# Substitutions in a minibinder against Paenibacillus signal peptidase I

The starting design is a 78-residue minibinder that rests its first helix and several strands against signal peptidase I from Paenibacillus.

Target sequence: MEYLFALLLAFSGMYLDHNKPFVVEGPSMEPTMHPKDRLSVDTTYYTNHAIERGDLIVFRATKDKIFVKRVIGLPGEKVKVEGDYVYINNKKLSEPYLQPALEEAARKGVPYNVRNYSEHAVPEGSVFVLGDNRSNSMDSRDIGFIRQEQIIGRVKQPVMQAAGTGL

Starting design: MRSEEDITALLEIKEEAFKNYNESVGVNISEDGEVTLNIFNPDTGSIKEIPFSVKGETAEEKAEKIIAALREYLKSKQ

Predicted complex (target, then binder):
């Protein structure tokens, strides 16, 4: 009885996911994520998967600061941000996750993005990241490329919205 | 900028500007190395650009001047 119970608990612990909860504190990923949204982050995902464009990642920006951003540029790619658009190897990147926000800014007659980035190649072992809230994000345009060692994990979709904010 | 102190300072500046004035503050660096502070109000579409020179300075010196200029901007709003 006691051995079976201990084995079952140990076995359950081995199969508990490696998801870590985080709470969004800033607006940099709007409209994809909002302040107080809860994230489930898979901290082991990249042990068995390559980083892919469009991934939502949580990474350690400093010893005390943890950011969530979208992977935009992969190792060896040339990245430019010009106005509302991103260019990868001189080809405009399709960003459907921004489309409603781009349309809203256009209806208001304002730019969606005022933060440009001249063309740079992404180093091996690093990625280039942007916040979806393009003009209100502290991201690779400010802090440079994100080394893979800084990545805590991949955000699992869908994002769990804070109570009373998602409707 | 890459130093933890500069990252923390810039984050605090951006949070203060947004929280107190509904402004997104940042920096554009041109291909020529010219630096412009960008102050953007997303509700009105207002853009204020403040150019200044950091030519001939290290990346660390540039970061320090950028942070100082942004702090001066916020002080002027008080």
């Amino acid at each position: 009885m006691e051995y079976l119970f201990a084995l079952l608990l140990a076995f359950s612990g081995m199969y508990l996911d490696h998801n870590k909860p985080f709470v969004v504190e800033g607006p940099s990923m709007e409209p994809t994520m909002h302040p107080k949204d809860r994230l489930s982050v898979d901290t082991t995902y990249y042990t068995n998967h390559a980083i892919e464009r469009g991934d939502l990642i949580v990474f350690r920006a400093t010893k005390d600061k943890i950011f969530v951003k979208r992977v935009i540029g992969l190792p060896g790619e040339k990245v430019k941000v010009e106005g509302d658009y991103v260019y990868i190897n001189n080809k405009k990147l399709s960003e459907p996750y921004l489309q409603p926000a781009l349309e809203e800014a256009a209806r208001k007659g304002v730019p969606y993005n005022v933060r440009n980035y001249s063309e740079h190649a992404v180093p091996e072992g690093s990625v280039f990241v942007l916040g979806d809230n393009r003009s209100n994000s502290m991201d690779s345009r400010d802090i440079g490329f994100i080394r893979q060692e800084q990545i805590i994990g991949r955000v699992k979709q869908p994002v769990m919205q804070a109570a009373g904010t998602g409707l | 900028m890459r130093s933890e102190e500069d990252i923390t300072a810039l984050l605090e500046i951006k949070e203060e500007a947004f929280k107190n004035y509904n402004e997104s503050v940042g920096v554009n660096i041109s291909e020529d190395g010219e630096v412009t502070l960008n102050i953007f109000n997303p509700d009105t579409g207002s853009i204020k650009e403040i150019p200044f020179s950091v030519k001939g300075e290290t990346a660390e010196e540039k970061a320090e001047k950028i942070i100082a200029a942004l702090r001066e901007y916020l002080k002027s709003k008080q």

On the binder's helix, Ile7, Leu10, Leu11 and Lys14 gather around target Met138, with target Thr62, Phe67, Asp142 and Ile143 alongside. The binder's strands meet the target loops: Val27 and Asn28 form hydrogen bonds along the backbone from target Val114 to Asn116, and Phe40 lies against target Pro111, Val114 and Ser135.

All structures and effects described here are computational predictions, judged at the interface, and none is measured. Each step substitutes binder residues in the reference, the best design so far.

## 1. R2S/K14Q

Binder Arg2 hydrogen-bonds to the backbone of target Ile143 and Phe145, near the like charge of Arg147. Binder Lys14 rests on target Met138, close to another positive residue, Arg115. With both replaced, computed binding goes down sharply. Gln14 keeps the Met138 contact, but Ser2 makes no lasting contact. The lost hydrogen bonds may outweigh any relief from repulsion, although neither substitution is isolated.

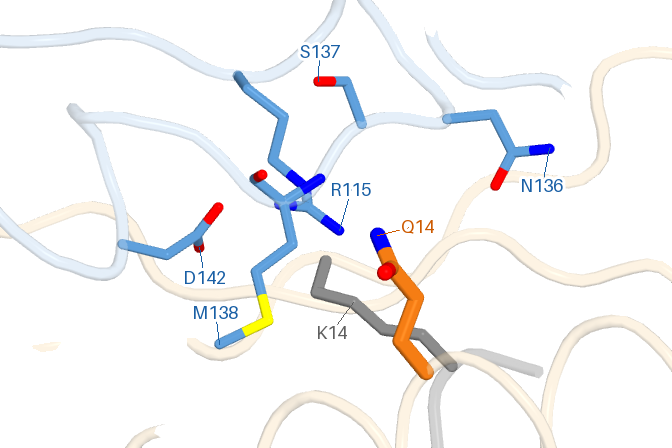
Close-up of K14Q with target Arg115, Met138 and Asp142, showing the old side chain in gray, the new one in orange and target residues in blue. Here and below, any dashes link polar atoms that lie close in one sampled model; the description keeps to bonds found in a majority of the models.

## 2. F40I/T44S

Binder Phe40 covers target Pro111, Val114 and Ser135, while Thr44, in a binder loop, only grazes target Val110. Computed binding goes down steeply. The complex is no longer placed with confidence, so new contacts cannot be described. Losing a broad ring from a largely nonpolar patch is a plausible cause, but T44S may contribute.

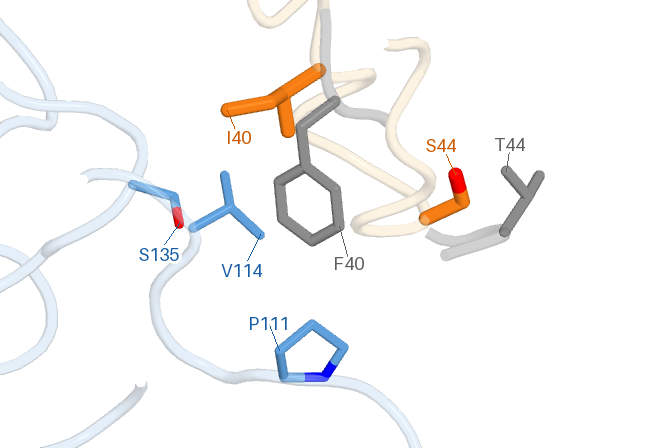
Close-up of F40I/T44S with target Pro111, Val114 and Ser135.

## 3. R2F/F18I

This step replaces binder Arg2, with its hydrogen bonds to the target backbone, and Phe18, which touches target Pro27 from the helix. Computed binding goes down. Phe2 leans on target Asp142, Ile18 only brushes target Asn136, and binder Leu10 loses contact with Asp142. Phenylalanine cannot supply arginine's side-chain hydrogen bonds, which may explain part of the decline.

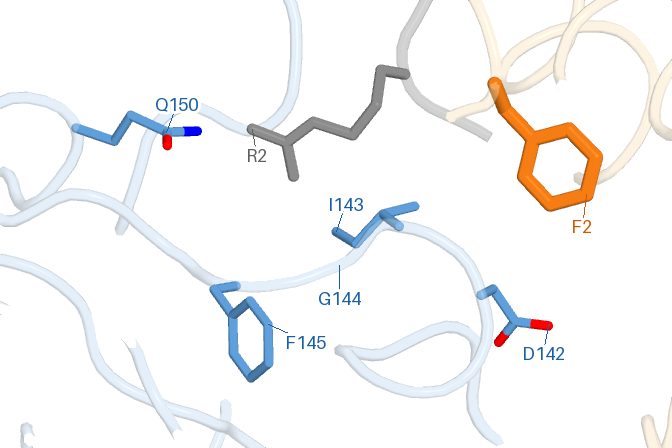
Close-up of R2F with target Asp142, Ile143 and Phe145.

## 4. T44A

Binder Thr44, in marginal contact with target Val110, is now changed alone. Computed binding goes down. Ala44 has no stable partner on the target, but so small a loss hardly explains the result. Threonine may help shape the binder's own loop.

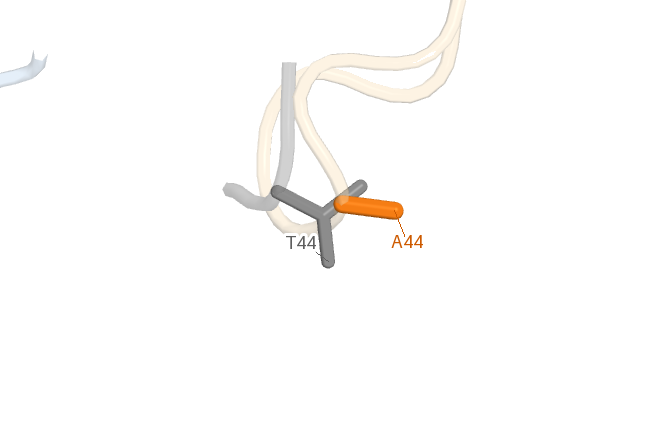
Close-up of T44A, with no target residue near enough to be drawn.

## 5. M1H

Binder Met1 shares a backbone-to-backbone hydrogen bond with target Asp142. With histidine in its place, computed binding goes down by a wide margin. His1 holds no consistent contact, binder Glu4 stops resting against target Lys63, and binder Leu10 leaves Asp142. Histidine has the same backbone groups, so the effect probably comes from a shift in how this end of the binder sits.

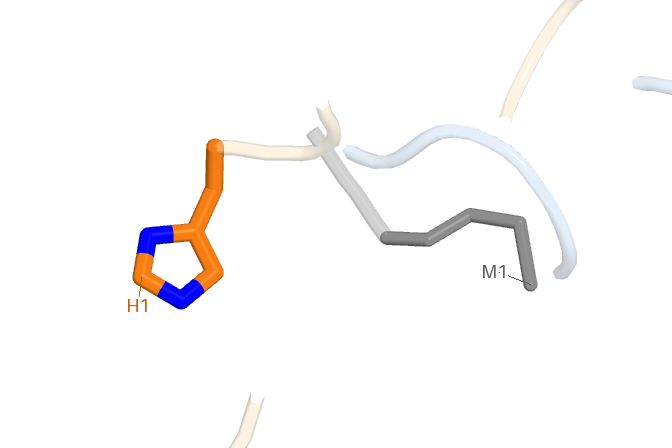
Close-up of M1H, with the old binder laid onto the new pose and no target residue near enough to be drawn.

## 6. E4D/V27Y

Binder Glu4 lies against target Thr62 and Lys63 and hydrogen-bonds to the Lys63 backbone. Binder Val27, on the first strand, bonds through its backbone to target Arg115. Computed binding goes up, and both substitutions enter the reference. The shorter Asp4 keeps the Thr62 contact and the hydrogen bond, though it no longer lies against Lys63, and Tyr27 keeps the Arg115 bond. These similar contacts neither explain the gain nor show which substitution provides it.

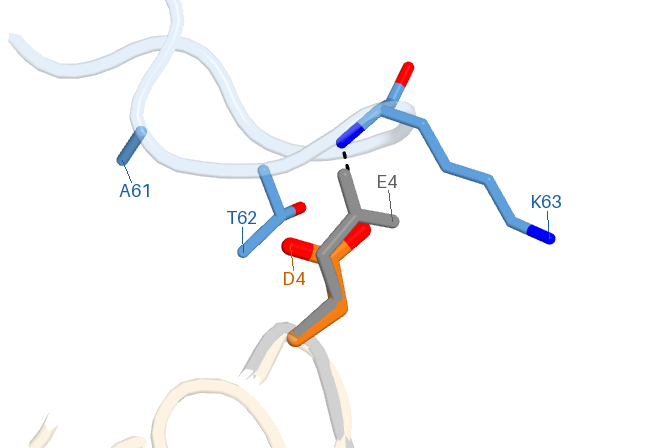
Close-up of E4D with target Ala61, Thr62 and Lys63.

## 7. I7F

Binder Ile7 sits among target Thr62, Met138 and Ile143. When it becomes phenylalanine, computed binding goes down markedly. Phe7 touches the same residues, so the contacts alone give no reason. The site may fit a compact, branched side chain better than a large, rigid ring.

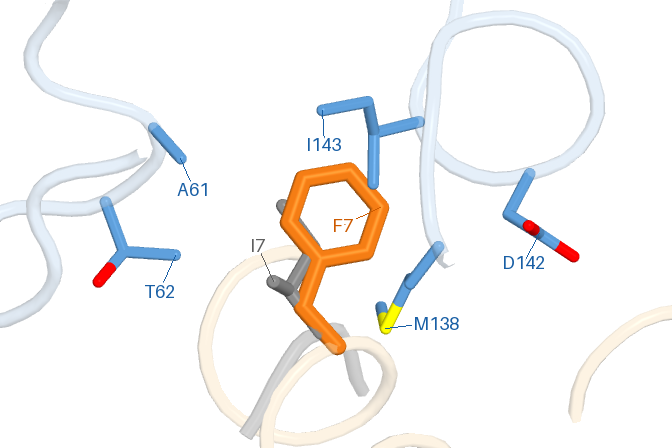
Close-up of I7F with target Thr62, Met138 and Ile143.

## 8. I7F/K14R

Here the replacement of binder Ile7 is combined with a change at Lys14, which shares target Met138 with it and lies near target Arg115. Computed binding again goes down sharply. Phe7 additionally reaches target Ala61 and Phe67. Arg14 gains a salt bridge with target Asp142 and a hydrogen bond to the Ser137 backbone, while remaining near Arg115. However, binder Leu10 loses Asp142 and binder Tyr27 loses its bond to Arg115. I7F alone is enough for a large fall, so the value of Arg14 remains open.

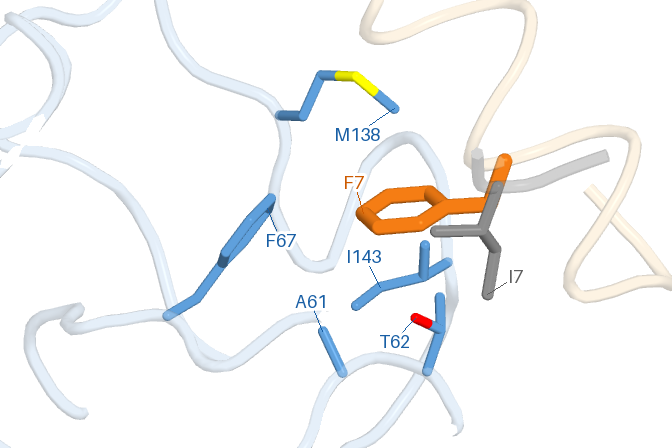
Close-up of I7F with target Ala61, Thr62, Phe67, Met138 and Ile143.

## 9. N38D

Binder Asn38, on the second strand, lightly touches target Val114 and Arg115. With aspartate here, computed binding goes down. Asp38 forms no persistent contact, even with the oppositely charged Arg115. An unpaired charge beside the interface may be costly to shield from water.

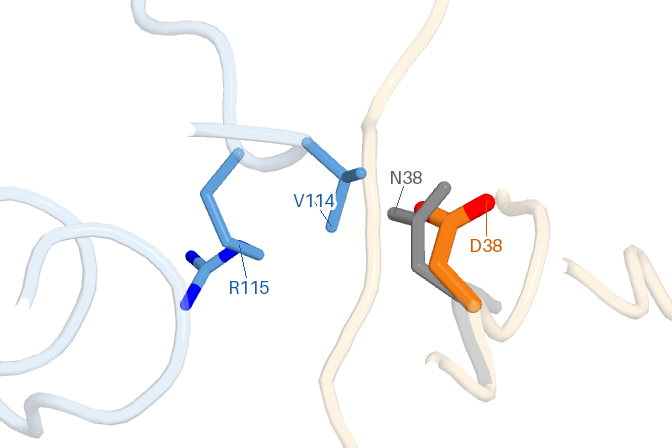
Close-up of N38D with target Val114 and Arg115.

## 10. I7M/F40Y

Binder Ile7 meets target Thr62, Met138 and Ile143, and binder Phe40 meets target Pro111, Val114 and Ser135. Computed binding goes down with this pair of substitutions. Met7 keeps the same partners. Tyr40 stays against Val114 and Ser135 but trades nonpolar contact with Pro111 for a hydrogen bond to its backbone. Either methionine's flexibility or the added hydroxyl could be responsible.

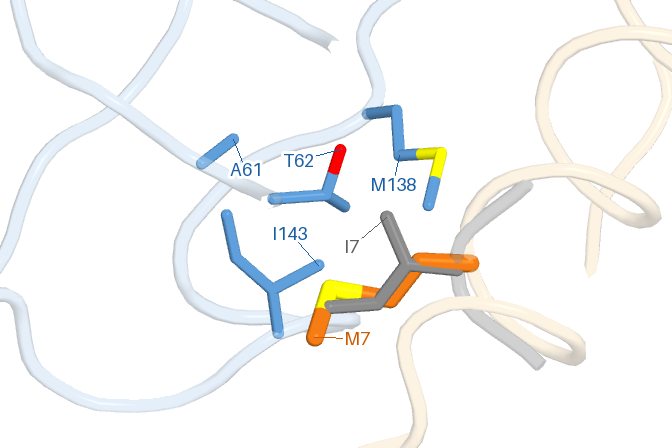
Close-up of I7M with target Thr62, Met138 and Ile143.

## 11. K14M/N28S

Binder Lys14 lies on target Met138 near Arg115. Binder Asn28 hydrogen-bonds to the backbone of target Val114 and Asn116 and rests against Arg115 and Asn116. Computed binding goes down. Met14 keeps Met138 without the charge, and binder Tyr27 gains a hydrogen bond to the target Asp142 backbone, but Ser28 retains only the Asn116 bond. Serine's shorter reach along the loop is a likely, though unisolated, cause.

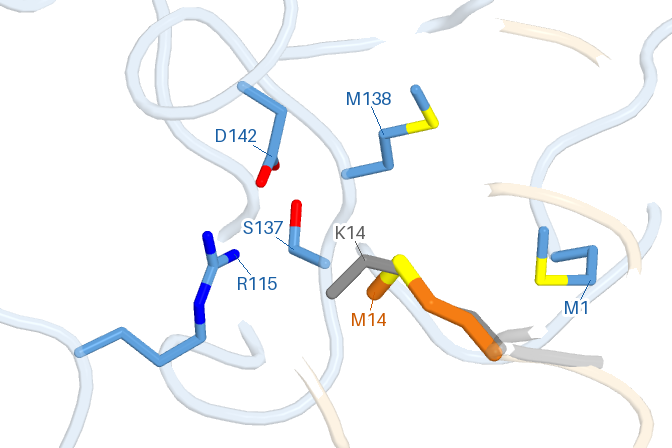
Close-up of K14M with target Arg115, Met138 and Asp142.

## 12. K14Y

Binder Lys14, between target Met138 and Arg115, is now the only residue replaced. Computed binding is essentially unchanged, and the reference keeps lysine. Tyr14 contacts Met138 and target Asp142 and hydrogen-bonds to the latter, while binder Ser24 gains contact with target Ser135. The position evidently tolerates a neutral ring, and the repulsion from Arg115 may cost little.

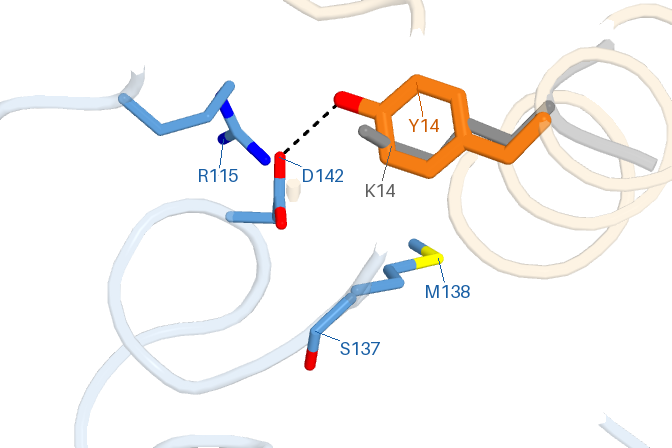
Close-up of K14Y with target Arg115, Met138 and Asp142.

## 13. F18M

Binder Phe18 rests its ring on target Pro27. With methionine there, computed binding stays about level, and Phe18 is retained. Met18 leaves Pro27 and only skims target Asn136. The Pro27 contact therefore seems dispensable, which casts suspicion on R2F in step 3, although isoleucine need not behave like methionine.

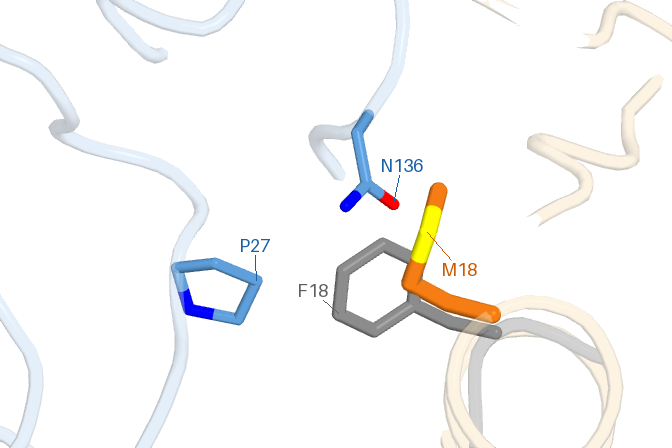
Close-up of F18M with target Pro27 and Asn136.

## 14. S24H

Binder Ser24, on the first strand, touches target Asn136. With histidine in its place, computed binding goes up, and His24 joins the reference. It keeps Asn136 and also lies against target Ser135, forming a hydrogen bond with it. The imidazole ring probably suits this polar loop because it offers both more surface and hydrogen-bonding atoms at a longer reach.

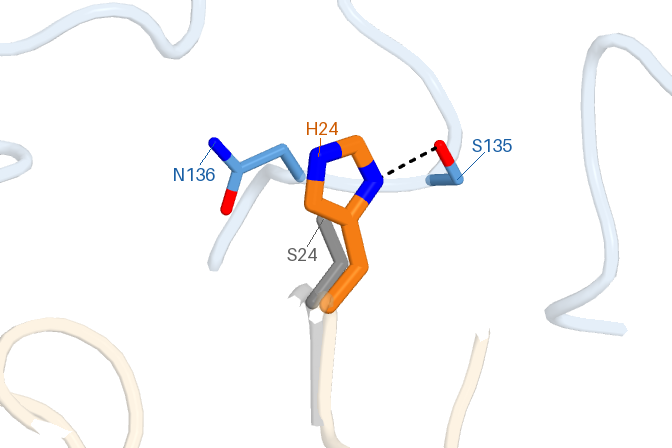
Close-up of S24H with target Ser135 and Asn136.

## 15. G26W

Binder Gly26, on the same strand, has only glancing contact with target Arg115. On changing it to tryptophan, computed binding goes down heavily. Trp26 presses against target Val114 and Arg115, and binder Lys14, Phe18 and His24 gain interactions. But binder Tyr27 loses its bond to Arg115 and a hydrogen bond that it makes to target Asp142 in the current reference, and binder Asn28 loses its bond to Val114. The bulky ring probably pushes the strand away from the target loop.

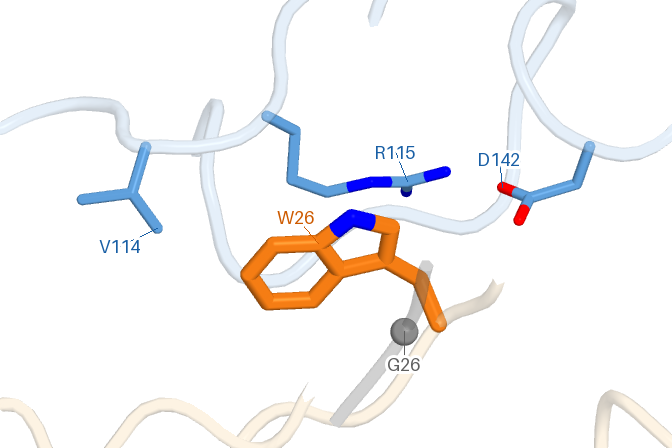
Close-up of G26W with target Val114, Arg115 and Asp142.

## 16. F18K/N28K

Binder Phe18 contacts target Pro27, and binder Asn28 fits along target Val114 to Asn116. With lysine at both positions, computed binding goes down. Lys18 and Lys28 merely brush target Asn136 and Asn116, respectively, and binder Tyr27 loses its Asp142 bond. Binder Arg2 recovers its starting hydrogen bonds and Lys14 forms a salt bridge with Asp142, without making up the difference. As in step 11, the loss of Asn28's bonds is a likely contributor.

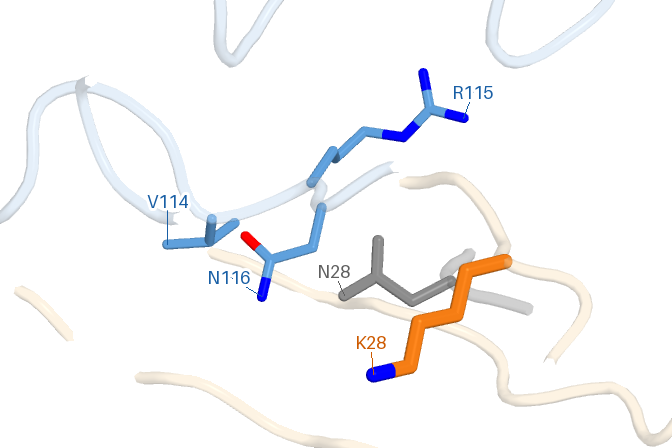
Close-up of N28K with target Val114, Arg115 and Asn116.

## 17. D4H/K14N

Binder Asp4 touches target Thr62 and bonds to the Lys63 backbone, while binder Lys14 lies on target Met138. Computed binding goes down substantially. His4 bonds to Thr62 instead and contacts target Asp64, and Asn14 leaves Met138 for a faint contact with target Asn136. Binder Leu10 also loses Asp142, and His24 loses its Ser135 bond. The helix may be seated less well, through either substitution or both.

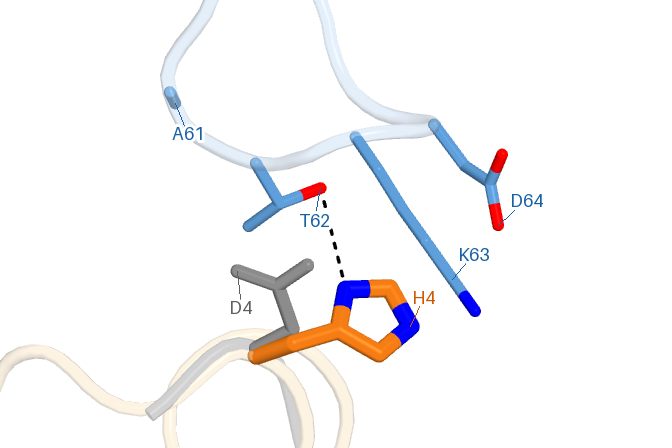
Close-up of D4H with target Thr62, Lys63 and Asp64.

## The final design

The best design overall carries E4D/S24H/V27Y. Its computed binding is far above that of the starting design, and its interface is predicted with confidence.

Final sequence: MRSDEDITALLEIKEEAFKNYNEHVGYNISEDGEVTLNIFNPDTGSIKEIPFSVKGETAEEKAEKIIAALREYLKSKQ

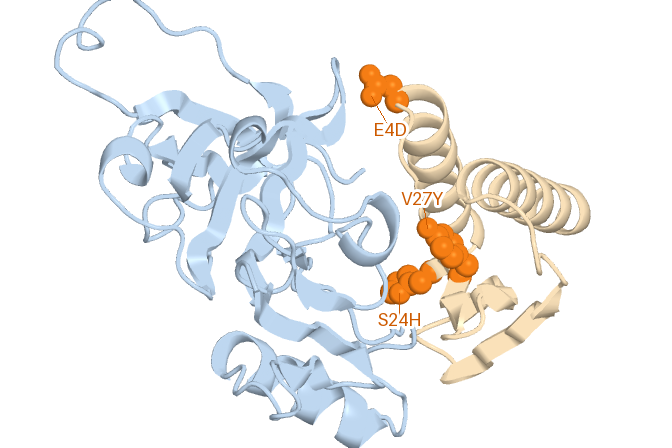
The whole final complex, with the target in pale blue, the binder in pale orange and the side chains that differ from the start as orange spheres.

## What the target wants from a binder

On the helix, the predictions favor nonpolar side chains around target Met138: isoleucine at binder position 7, beside Leu10 and Leu11, which were never varied. Position 14 accepts lysine or tyrosine, both able to reach Met138, and position 18 accepts phenylalanine or methionine. Near the start of the chain, the favored residues are Met1 and a position 4 that bonds to the target Lys63 backbone, here aspartate.

On the strands, the predictions favor histidine at binder position 24 for target Ser135 and Asn136, and glycine at 26, leaving room for Tyr27 and Asn28 to hydrogen-bond along target Val114 to Asn116. Tyr27 also bonds to target Asp142, although its benefit is seen only together with Asp4. Binder Phe40 supplies a nonpolar ring for target Pro111 and Val114; its replacements, like those of Asn28, score lower but appear only in pairs.

The substitutions to avoid on their own evidence are phenylalanine at 7, tryptophan at 26, histidine at 1, aspartate at 38 and alanine at 44. In these models, an added salt bridge or a larger side chain is a poor trade when it comes with the loss of the strand's hydrogen bonds to the target loop.